The starting design was an antibody Fv modelled against UPF0102 protein LBMAG16_07290, from Actinomycetota. It straddled a helix and a neighbouring strand, with CDR-H1 and CDR-H2 over the helix and a long CDR-H3 running beside the strand. All structures and outcomes described here were computed, and none was tested experimentally.

Target sequence: MARARWAEDLVAKFYEQSGYEIVARNWHCREGELDIVATFSSDAALTIVVIEVKARATTNFGSPFEAVTLAKQKKLRIATRKFLVVNPEVHGEIRFDVVAVLGTQLEVLENAF

Starting design: VH: QVQLVQSGAEVKKPGSSVKVSCKASGGSLSISVFSWVRQAPGQGLEWMGWIVLGFGRTNYAQKFQGRVIITADESSNTAYMELNSLKSEDTAVYYCAKNILIREKEPNRIIRIYLGIWGQGTMVTVSS VL: DIVLTQTPLSLPVSLGDQASISCRSSQSLLQSNGNTNLHWYLQKPGQSPKLLIYKVSNRFSGVPDRFSGSGSGTDFTLKISRVEAEDLGVYFCSQIDESDFITFGAGTKLELK

This is the structural model for those sequences.
Amino acid sequence: MARARWAEDLVAKFYEQSGYEIVARNWHCREGELDIVATFSSDAALTIVVIEVKARATTNFGSPFEAVTLAKQKKLRIATRKFLVVNPEVHGEIRFDVVAVLGTQLEVLENAF
Amino acid sequence: QVQLVQSGAEVKKPGSSVKVSCKASGGSLSISVFSWVRQAPGQGLEWMGWIVLGFGRTNYAQKFQGRVIITADESSNTAYMELNSLKSEDTAVYYCAKNILIREKEPNRIIRIYLGIWGQGTMVTVSS
Amino acid sequence: DIVLTQTPLSLPVSLGDQASISCRSSQSLLQSNGNTNLHWYLQKPGQSPKLLIYKVSNRFSGVPDRFSGSGSGTDFTLKISRVEAEDLGVYFCSQIDESDFITFGAGTKLELK
Repeated sequence: MARARWAEDLVAKFYEQSGYEIVARNWHCREGELDIVATFSSDAALTIVVIEVKARATTNFGSPFEAVTLAKQKKLRIATRKFLVVNPEVHGEIRFDVVAVLGTQLEVLENAF
Repeated sequence: QVQLVQSGAEVKKPGSSVKVSCKASGGSLSISVFSWVRQAPGQGLEWMGWIVLGFGRTNYAQKFQGRVIITADESSNTAYMELNSLKSEDTAVYYCAKNILIREKEPNRIIRIYLGIWGQGTMVTVSS
Repeated sequence: DIVLTQTPLSLPVSLGDQASISCRSSQSLLQSNGNTNLHWYLQKPGQSPKLLIYKVSNRFSGVPDRFSGSGSGTDFTLKISRVEAEDLGVYFCSQIDESDFITFGAGTKLELK
């Protein structure tokens, strides 16, 4: 619990310092949960970034990232659509990022799926 | 791009303490991890510990547990290393180093390298 | 603690020679996330160390292509295809483990015959 919370806090701060605005954390609906939702405004266009945080290495050595399963990707896309319905002021192109955290080691995979 | 500037050289007596500062300038939009590494004359590099700026989380090498205190001030992008109960064998150049972020193209990935940029070093001499 | 053993400790060369420096670790550096955080630094006389190679084989920005790194597991090598005067100094390998503890090799002094 404390390790997962610290990893999510680290990632949220990383995106804020990178110029993103955090608009939601741990948002959930019946179909799934969104770890972090952020926005970035450029040239009057808004990008919505849904960020999946992986708080520890997988048990499968040799993989830089544990792949987000197709089933999980579907749940994230459904939850994202529902998030946008209830937050109509948030609209734009959608990007899914995956961030792996091991201690203080951080790796960001932008536009992962 | 980012530069690290450390405080000046110090001469200390055994049993005293020293506090060295390391200021990052040039702007960083990412979380900074500051490490302290020392080098005794004619010797190799010895990692002392790091701090995560903004969170206050630290990690210390076993050798320095109980004698070193690493702190930071996020508002000024400055890290500090304080070494207590100084002995003659603590005579060394003390370096700070800061992480860098590297963007890889394929896949589009950002990774952190801990000791990416180094300060100029601070000579600490401990003698009676 | 992971021990890094560098050989040789002193490497006399003539300008234009090929140089090869070994770094051997006391245990595998392959981490649970698939990364190998083995890095190479050069410390020129009177200067701070500077990053040359990160994650075994990747040249840092501005590092000439005459430098190359290779290896896996416990055995790693830094090669310089044609030594130039600005390459003289002490080379260190380093690693960061899964607990974010950092260790260095003892260094290899590259010097003129």

Binder residues carry the prefix H: or L: for the heavy or light chain, and target residues have no prefix. Numbering is sequential along each chain.

On the helix, H:Ile31 and H:Phe55 covered the face around Leu10 and Lys13. Along the strand, H:Asn108, H:Ile110 and H:Arg112 paired backbone to backbone with Glu110, Val108 and Leu106. The light chain added mostly polar contacts at Thr104, Gln105 and Glu107.

## Step 1: H:Tyr114 and L:Asp100

The first step changed H:Tyr114 to Val and L:Asp100 to Leu. Both original residues hydrogen-bonded to Thr104 and Gln105, and the tyrosine also lay against them. The variant underperformed badly in silico, leaving the starting design as the incumbent. No reliable pose emerged. Aliphatic side chains cannot supply those hydrogen bonds, which may explain the loss, though the two substitutions could not be judged separately.

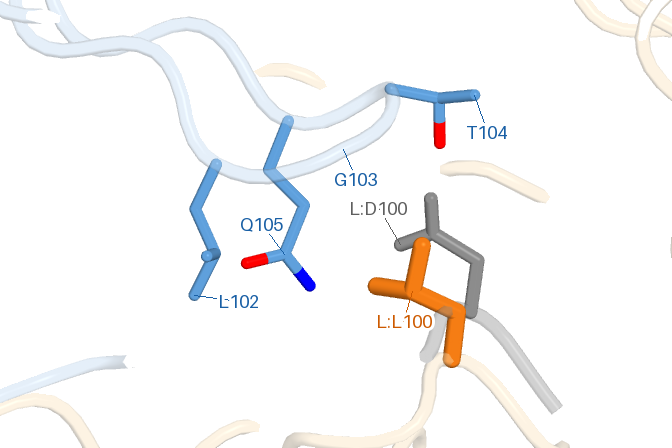
L:Asp100 to Leu, with the old side chain in gray, the new one in orange, and target residues Leu102, Gly103, Thr104 and Gln105 in blue. Here and below, any dashes link polar atoms that lie close in one sampled model; the discussion ignores those that don't recur across predictions.

## Step 2: H:Ser30 and H:Phe55

Next came H:Ser30 to Asn and H:Phe55 to Trp. The serine only grazed Phe14 and Gln17, whereas the phenylalanine nestled among Trp6, Asp9, Leu10 and Lys13. This pair was expected to hurt greatly and was dropped. The complex could not be modelled with confidence. Perhaps the larger indole did not fit against the helix, but the asparagine could also have contributed.

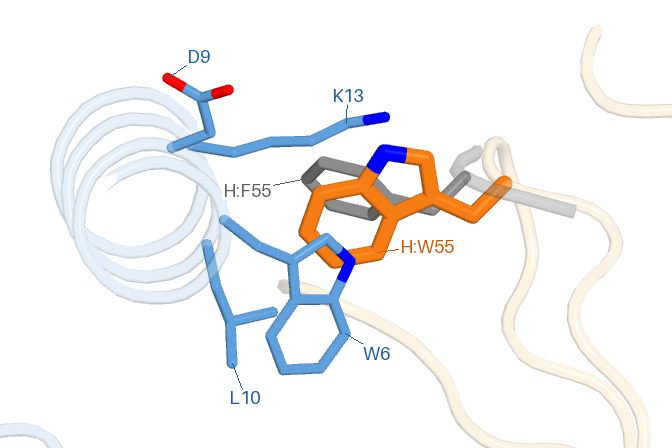
H:Phe55 to Trp beside target residues Trp6, Asp9, Leu10 and Lys13.

## Step 3: H:Arg112

A single substitution, H:Arg112 to Phe, replaced a residue whose only steady contact was its backbone pairing with Leu106. It outperformed the starting design in silico by a wide margin and became the incumbent. The pairing survived, and the new ring rested on Gln105 and Leu106. Nearby, H:Tyr114 lost its packing on Thr104 and its bond to that residue's backbone, and L:Asp97 lost its bond to Gln105. Covering the nonpolar Leu106 with an aromatic ring, in place of a flexible charged chain, probably outweighed those losses.

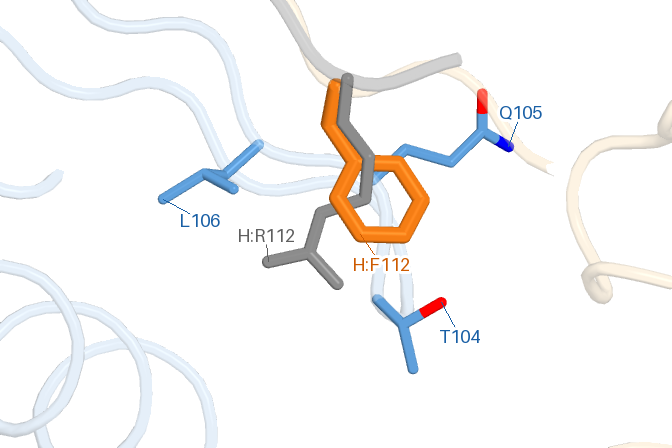
H:Arg112 to Phe with target residues Thr104, Gln105 and Leu106.

## Step 4: H:Arg103

The substitution H:Arg103 to Gln altered a residue that formed a salt bridge with Glu110. It was expected to hurt, and the arginine stayed. Glutamine found no lasting partner on the target, and L:Asp100 also lost a hydrogen bond to Thr104. The likely reading is that engaging Glu110 from here took the charge and reach of arginine.

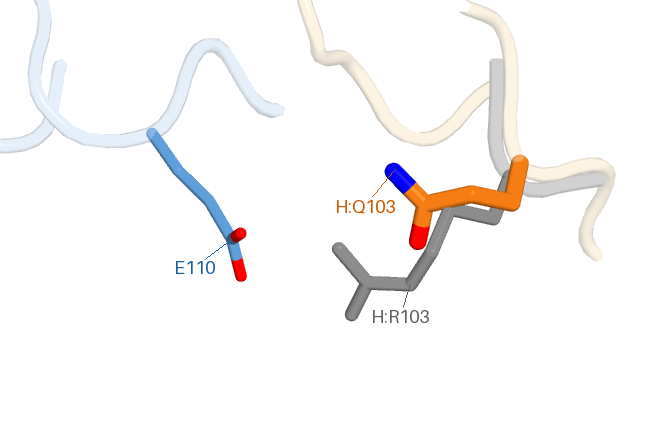
H:Arg103 to Gln and the target's Glu110.

## Step 5: H:Leu115

This step changed H:Leu115 to Thr, at a CDR-H3 position with no persistent target contact. The variant matched the incumbent in silico and was not adopted. Threonine did not engage the target either. Around it, H:Tyr114 regained packing on Thr104, and L:Ile96 and L:Asp97 picked up contacts with Gln105, while H:Phe112 moved off Gln105. These shifts apparently mattered little or cancelled out.

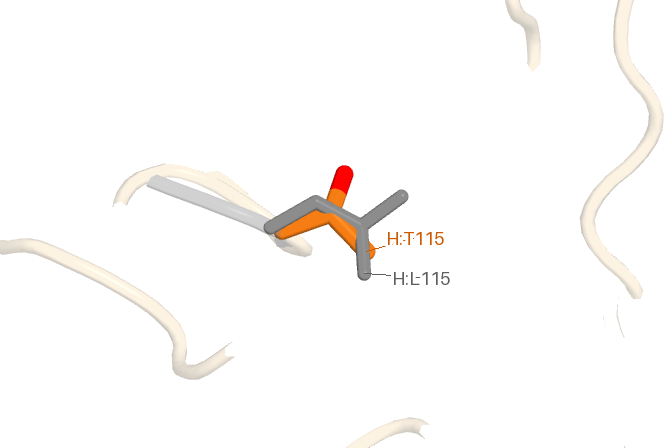
H:Leu115 to Thr, with no target residue near enough to be drawn.

## Step 6: H:Ile31 and L:Gly34

Here H:Ile31 to Val was combined with L:Gly34 to Pro. The isoleucine sat against Leu10, Lys13 and Phe14, with a backbone hydrogen bond to Gln17; the glycine had no regular contact. Together the substitutions were expected to help, and both were carried forward.

Valine kept the same helix contacts, and proline made none with the target. Elsewhere, H:Phe112 reached Phe14, H:Val33 met Thr104 and L:Asp100 settled against Gly103. H:Phe112 left Gln105, and H:Tyr114 lost its hydrogen bond to Thr104. A smaller side chain may have let the Fv reseat, or proline may have stiffened CDR-L1, but neither was tested alone.

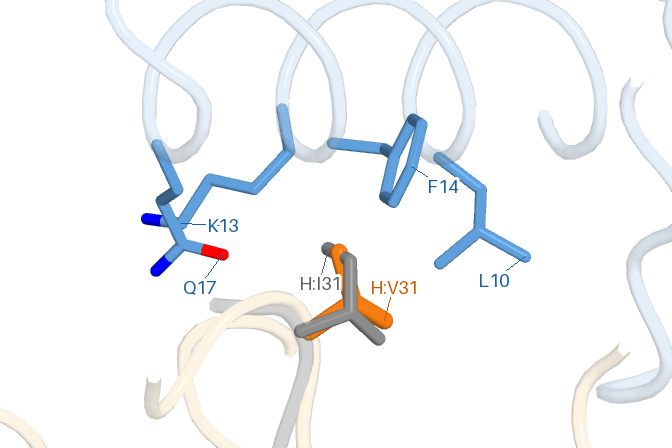
H:Ile31 to Val among target residues Leu10, Lys13, Phe14 and Gln17.

## Step 7: H:Arg57 and H:Asn108

The substitutions were H:Arg57 to Phe and H:Asn108 to Met. The arginine lay against Trp6, and the asparagine paired with the backbone of Glu110. In silico the variant severely underperformed the incumbent, which was retained. With no trustworthy pose, the cause remained uncertain. Arginine may have offered the indole a cation–π interaction, or asparagine may have favored the loop shape needed for strand pairing.

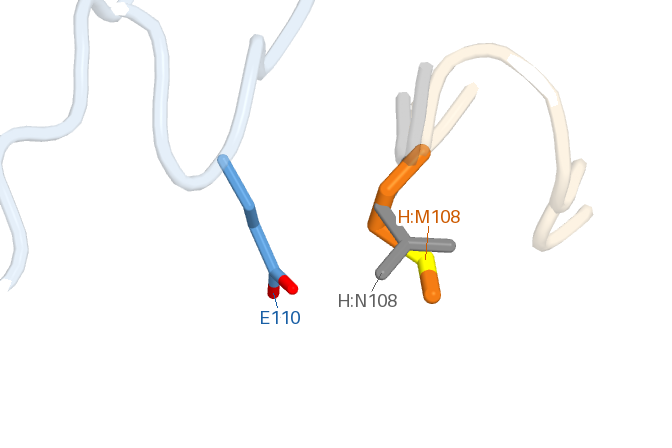
H:Asn108 to Met next to the target's Glu110.

## Step 8: H:Val31, H:Arg57, H:Asn99 and L:Glu98

This step combined H:Val31 to Ile, H:Arg57 to Thr, H:Asn99 to Ser and L:Glu98 to Asp. The valine contacted the helix from Leu10 to Gln17, and the arginine touched Trp6. The asparagine had no stable contact, and the glutamate just brushed Thr58, Thr59 and Leu102. The set was expected to hurt substantially and was discarded. Its placement on the target was unresolved. Isoleucine at H:31 had docked in earlier designs, so losing the long side chain at Trp6 was a more plausible suspect, though unproven.

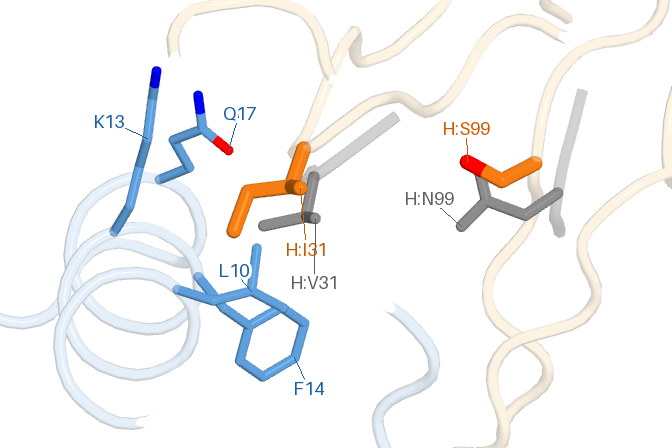
H:Val31 to Ile and H:Asn99 to Ser, shown with target residues Leu10, Lys13, Phe14 and Gln17.

## Step 9: H:Phe55, H:Arg57, L:Ile96 and L:Asp100

On the helix side, H:Phe55 to Ile and H:Arg57 to Phe replaced residues that both touched Trp6, the former also reaching Asp9, Leu10 and Lys13. With them came L:Ile96 to Leu, at a contact with Gln105, and L:Asp100 to Asn, where aspartate lay against Gly103 and hydrogen-bonded to Thr104. The combination underperformed heavily in silico, so the incumbent stood.

H:Ile55 held Leu10 and Lys13 but no longer reached Trp6 or Asp9, and L:Asn100 gave up Thr104 for a bond to the Gly103 backbone. H:Phe57 and L:Leu96 kept their predecessors' partners. H:Val52 also came off Trp6, and the salt bridge from H:Arg109 to Glu107 disappeared. Thinner coverage of the helix and the lost polar contacts probably shared the blame.

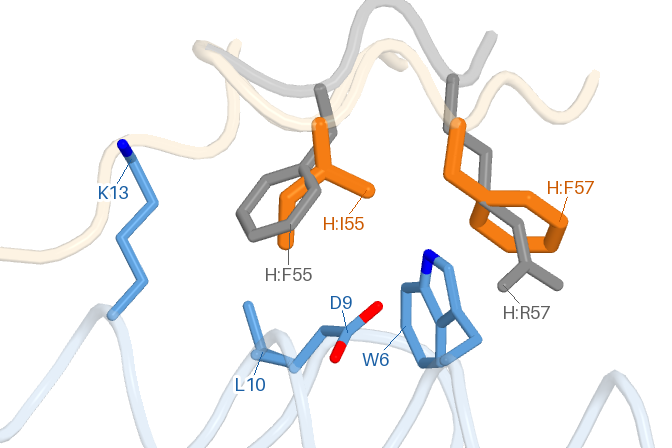
H:Phe55 to Ile and H:Arg57 to Phe, with target residues Trp6, Asp9, Leu10 and Lys13.

## Step 10: H:Ser30, H:Gly54, H:Leu101 and H:Pro107

The heavy chain received H:Ser30 to Gln, H:Gly54 to Ala, H:Leu101 to Ile and H:Pro107 to Gly. In the incumbent, the serine and leucine touched Phe14, the proline leaned on Leu109, and the glycine had no consistent partner. This variant outperformed the incumbent in silico and took its place.

H:Gln30 stretched across Phe14 and Gln17 to hydrogen-bond with Ser18, H:Ala54 met Lys13, and H:Ile101 stayed on Phe14. The Leu109 contact was lost, as was a salt bridge from framework residue H:Glu74 to Lys13. Fuller coverage of the helix plausibly drove the gain, although no single substitution could be credited.

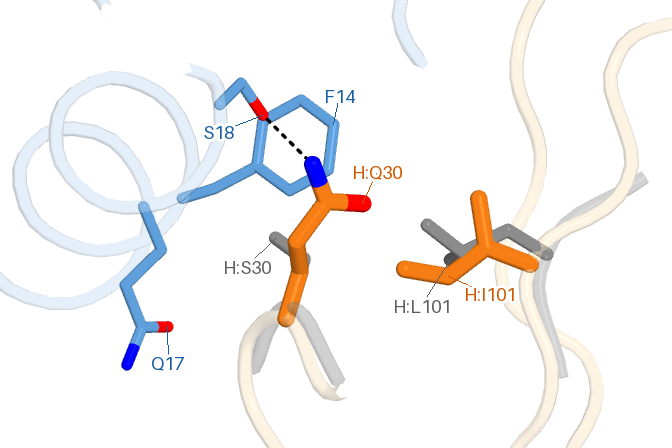
H:Ser30 to Gln and H:Leu101 to Ile near target residues Phe14, Gln17 and Ser18.

## Step 11: H:Ala54

Changing H:Ala54 to Asp put a carboxylate where a methyl group had touched Lys13. It was expected neither to help nor to hurt, and alanine was kept. Aspartate still lay against Lys13, without forming a salt bridge, and added a hydrogen bond to Gln17; L:Glu98 also gained contact with Thr58. The cost of partly desolvating the charge may have offset the new bond.

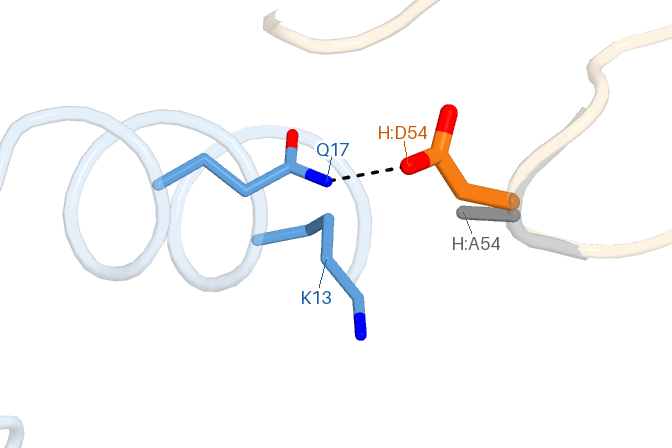
H:Ala54 to Asp with target residues Lys13 and Gln17.

## Step 12: H:Leu29, H:Ala54, H:Arg57 and H:Asn108

This variant carried H:Leu29 to Ala, H:Ala54 to Lys, H:Arg57 to Ile and H:Asn108 to Ser. The leucine skimmed Gln17, the alanine touched Lys13, the arginine rested on Trp6, and the asparagine both paired with and lay against Glu110. It underperformed sharply in silico and was set aside. No dependable pose was available to explain why. Lysine could have been repelled by Lys13, and this was another large loss involving H:Arg57, again mixed with other changes.

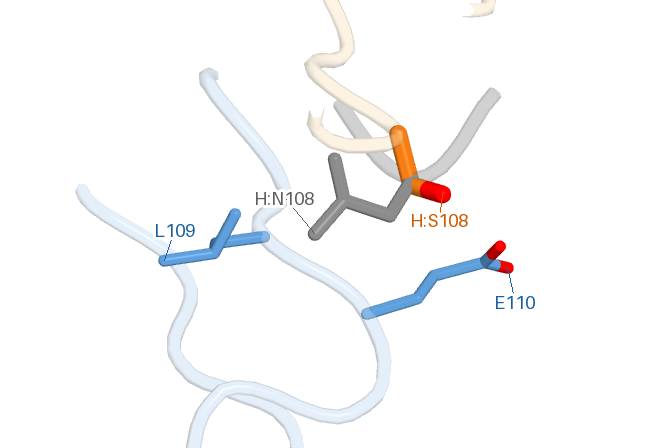
H:Asn108 to Ser, with the variant laid onto the incumbent's pose, beside target residues Leu109 and Glu110.

## Step 13: L:Ile96

The substitution L:Ile96 to Leu now appeared alone, at a position that touched Gln105. It ran level with the incumbent in silico and was not kept. Leucine made the same contact, suggesting that either branched shape suited this spot and that this substitution was unlikely to have driven the loss in step 9.

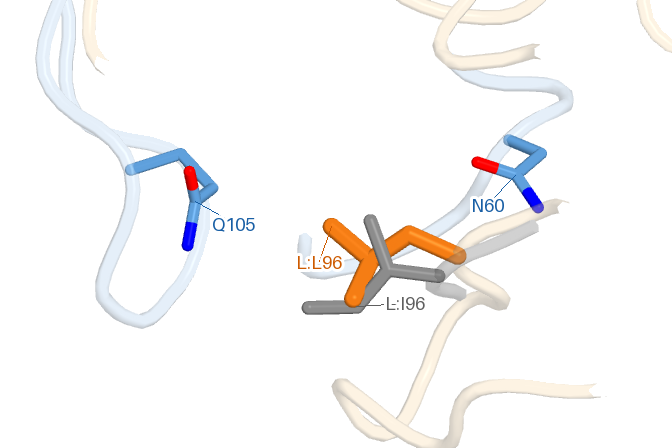
L:Ile96 to Leu with target residues Asn60 and Gln105.

## Step 14: L:Asn35 and L:Glu98

In the light chain, L:Asn35 to Ile accompanied L:Glu98 to Tyr. The asparagine had only a glancing contact with Glu107, and the glutamate rested on Leu102. The pair was expected to make little difference, and the incumbent remained. Isoleucine settled against Glu107, while tyrosine spanned Thr59 and Leu102. The contacts did not explain why this extra packing brought no gain.

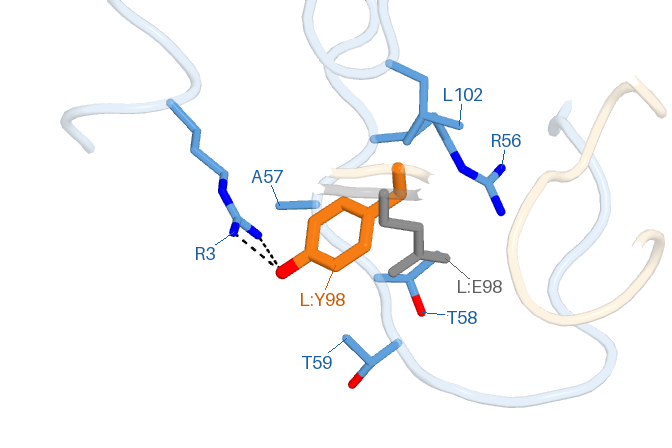
L:Glu98 to Tyr amid target residues including Arg56, Thr58, Thr59 and Leu102.

## Step 15: L:Asn35

With L:Asn35 to His, the same marginal neighbour of Glu107 was changed on its own. The variant performed about as well as the incumbent in silico and did not replace it. Histidine touched Phe65 and Glu107 and hydrogen-bonded to the latter. Since asparagine, isoleucine and histidine all appeared in comparable designs, this position probably contributed little.

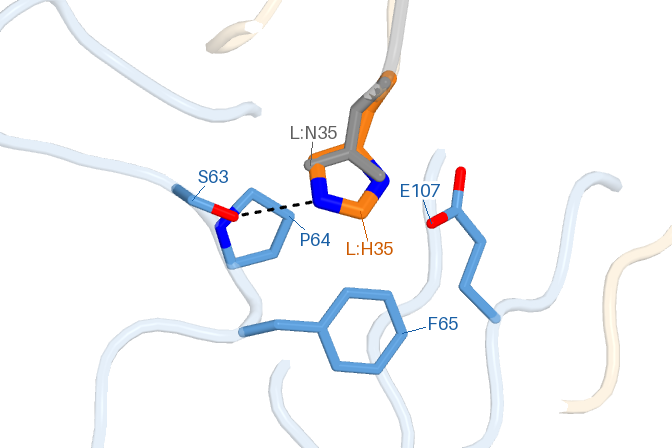
L:Asn35 to His with target residues Ser63, Pro64, Phe65 and Glu107.

## The resulting design and what the target favors

The best design overall came from step 10, and it far outperformed the start in silico. It carried H:Ser30 to Gln, H:Ile31 to Val, H:Gly54 to Ala, H:Leu101 to Ile, H:Pro107 to Gly, H:Arg112 to Phe and L:Gly34 to Pro, and its interface was predicted with confidence.

Final design: VH: QVQLVQSGAEVKKPGSSVKVSCKASGGSLQVSVFSWVRQAPGQGLEWMGWIVLAFGRTNYAQKFQGRVIITADESSNTAYMELNSLKSEDTAVYYCAKNIIIREKEGNRIIFIYLGIWGQGTMVTVSS VL: DIVLTQTPLSLPVSLGDQASISCRSSQSLLQSNPNTNLHWYLQKPGQSPKLLIYKVSNRFSGVPDRFSGSGSGTDFTLKISRVEAEDLGVYFCSQIDESDFITFGAGTKLELK

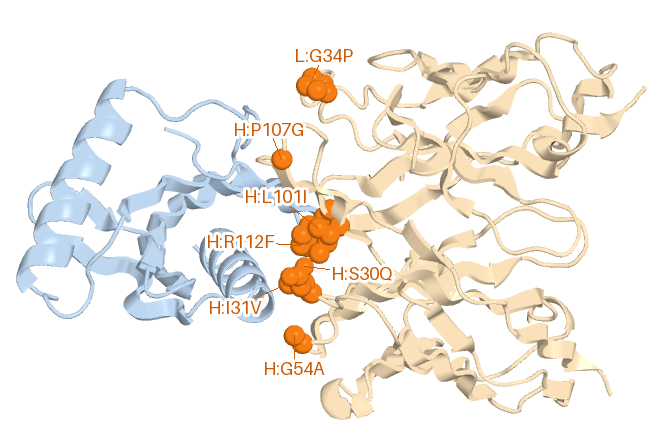
The whole final complex, with the target in pale blue, the binder in pale orange, and side chains that differ from the start as orange spheres.

The predictions favored a binder that paired with the target's strand while covering the adjacent helix. H:108, H:110 and H:112 supplied the backbone pairing, and phenylalanine at H:112 gave the clearest single gain, eventually bridging Leu106 and Phe14. Aliphatic side chains at H:31, H:101 and H:110 completed the cluster around Phe14. The strand's acidic residues were met by arginines, H:Arg103 at Glu110 and H:Arg109 at Glu107, though only the former was tested.

On the helix, the favored arrangement had a long polar residue at H:30, valine at H:31, a small residue at H:54, phenylalanine at H:55 and arginine at H:57. Near the turn, it kept H:Tyr114 against Gln105 and L:Asp100 bonded to Thr104. These preferences rested mostly on grouped substitutions.

The predictions argued against removing the charge at H:103. Every variant that replaced H:Phe55, H:Arg57, H:Asn108, H:Tyr114 or L:Asp100 also fared far worse, so these are best preserved, even though none was changed alone. H:115, L:35 and L:96 tolerated the single substitutions tried, and added contacts from L:35 or L:98 brought no predicted benefit.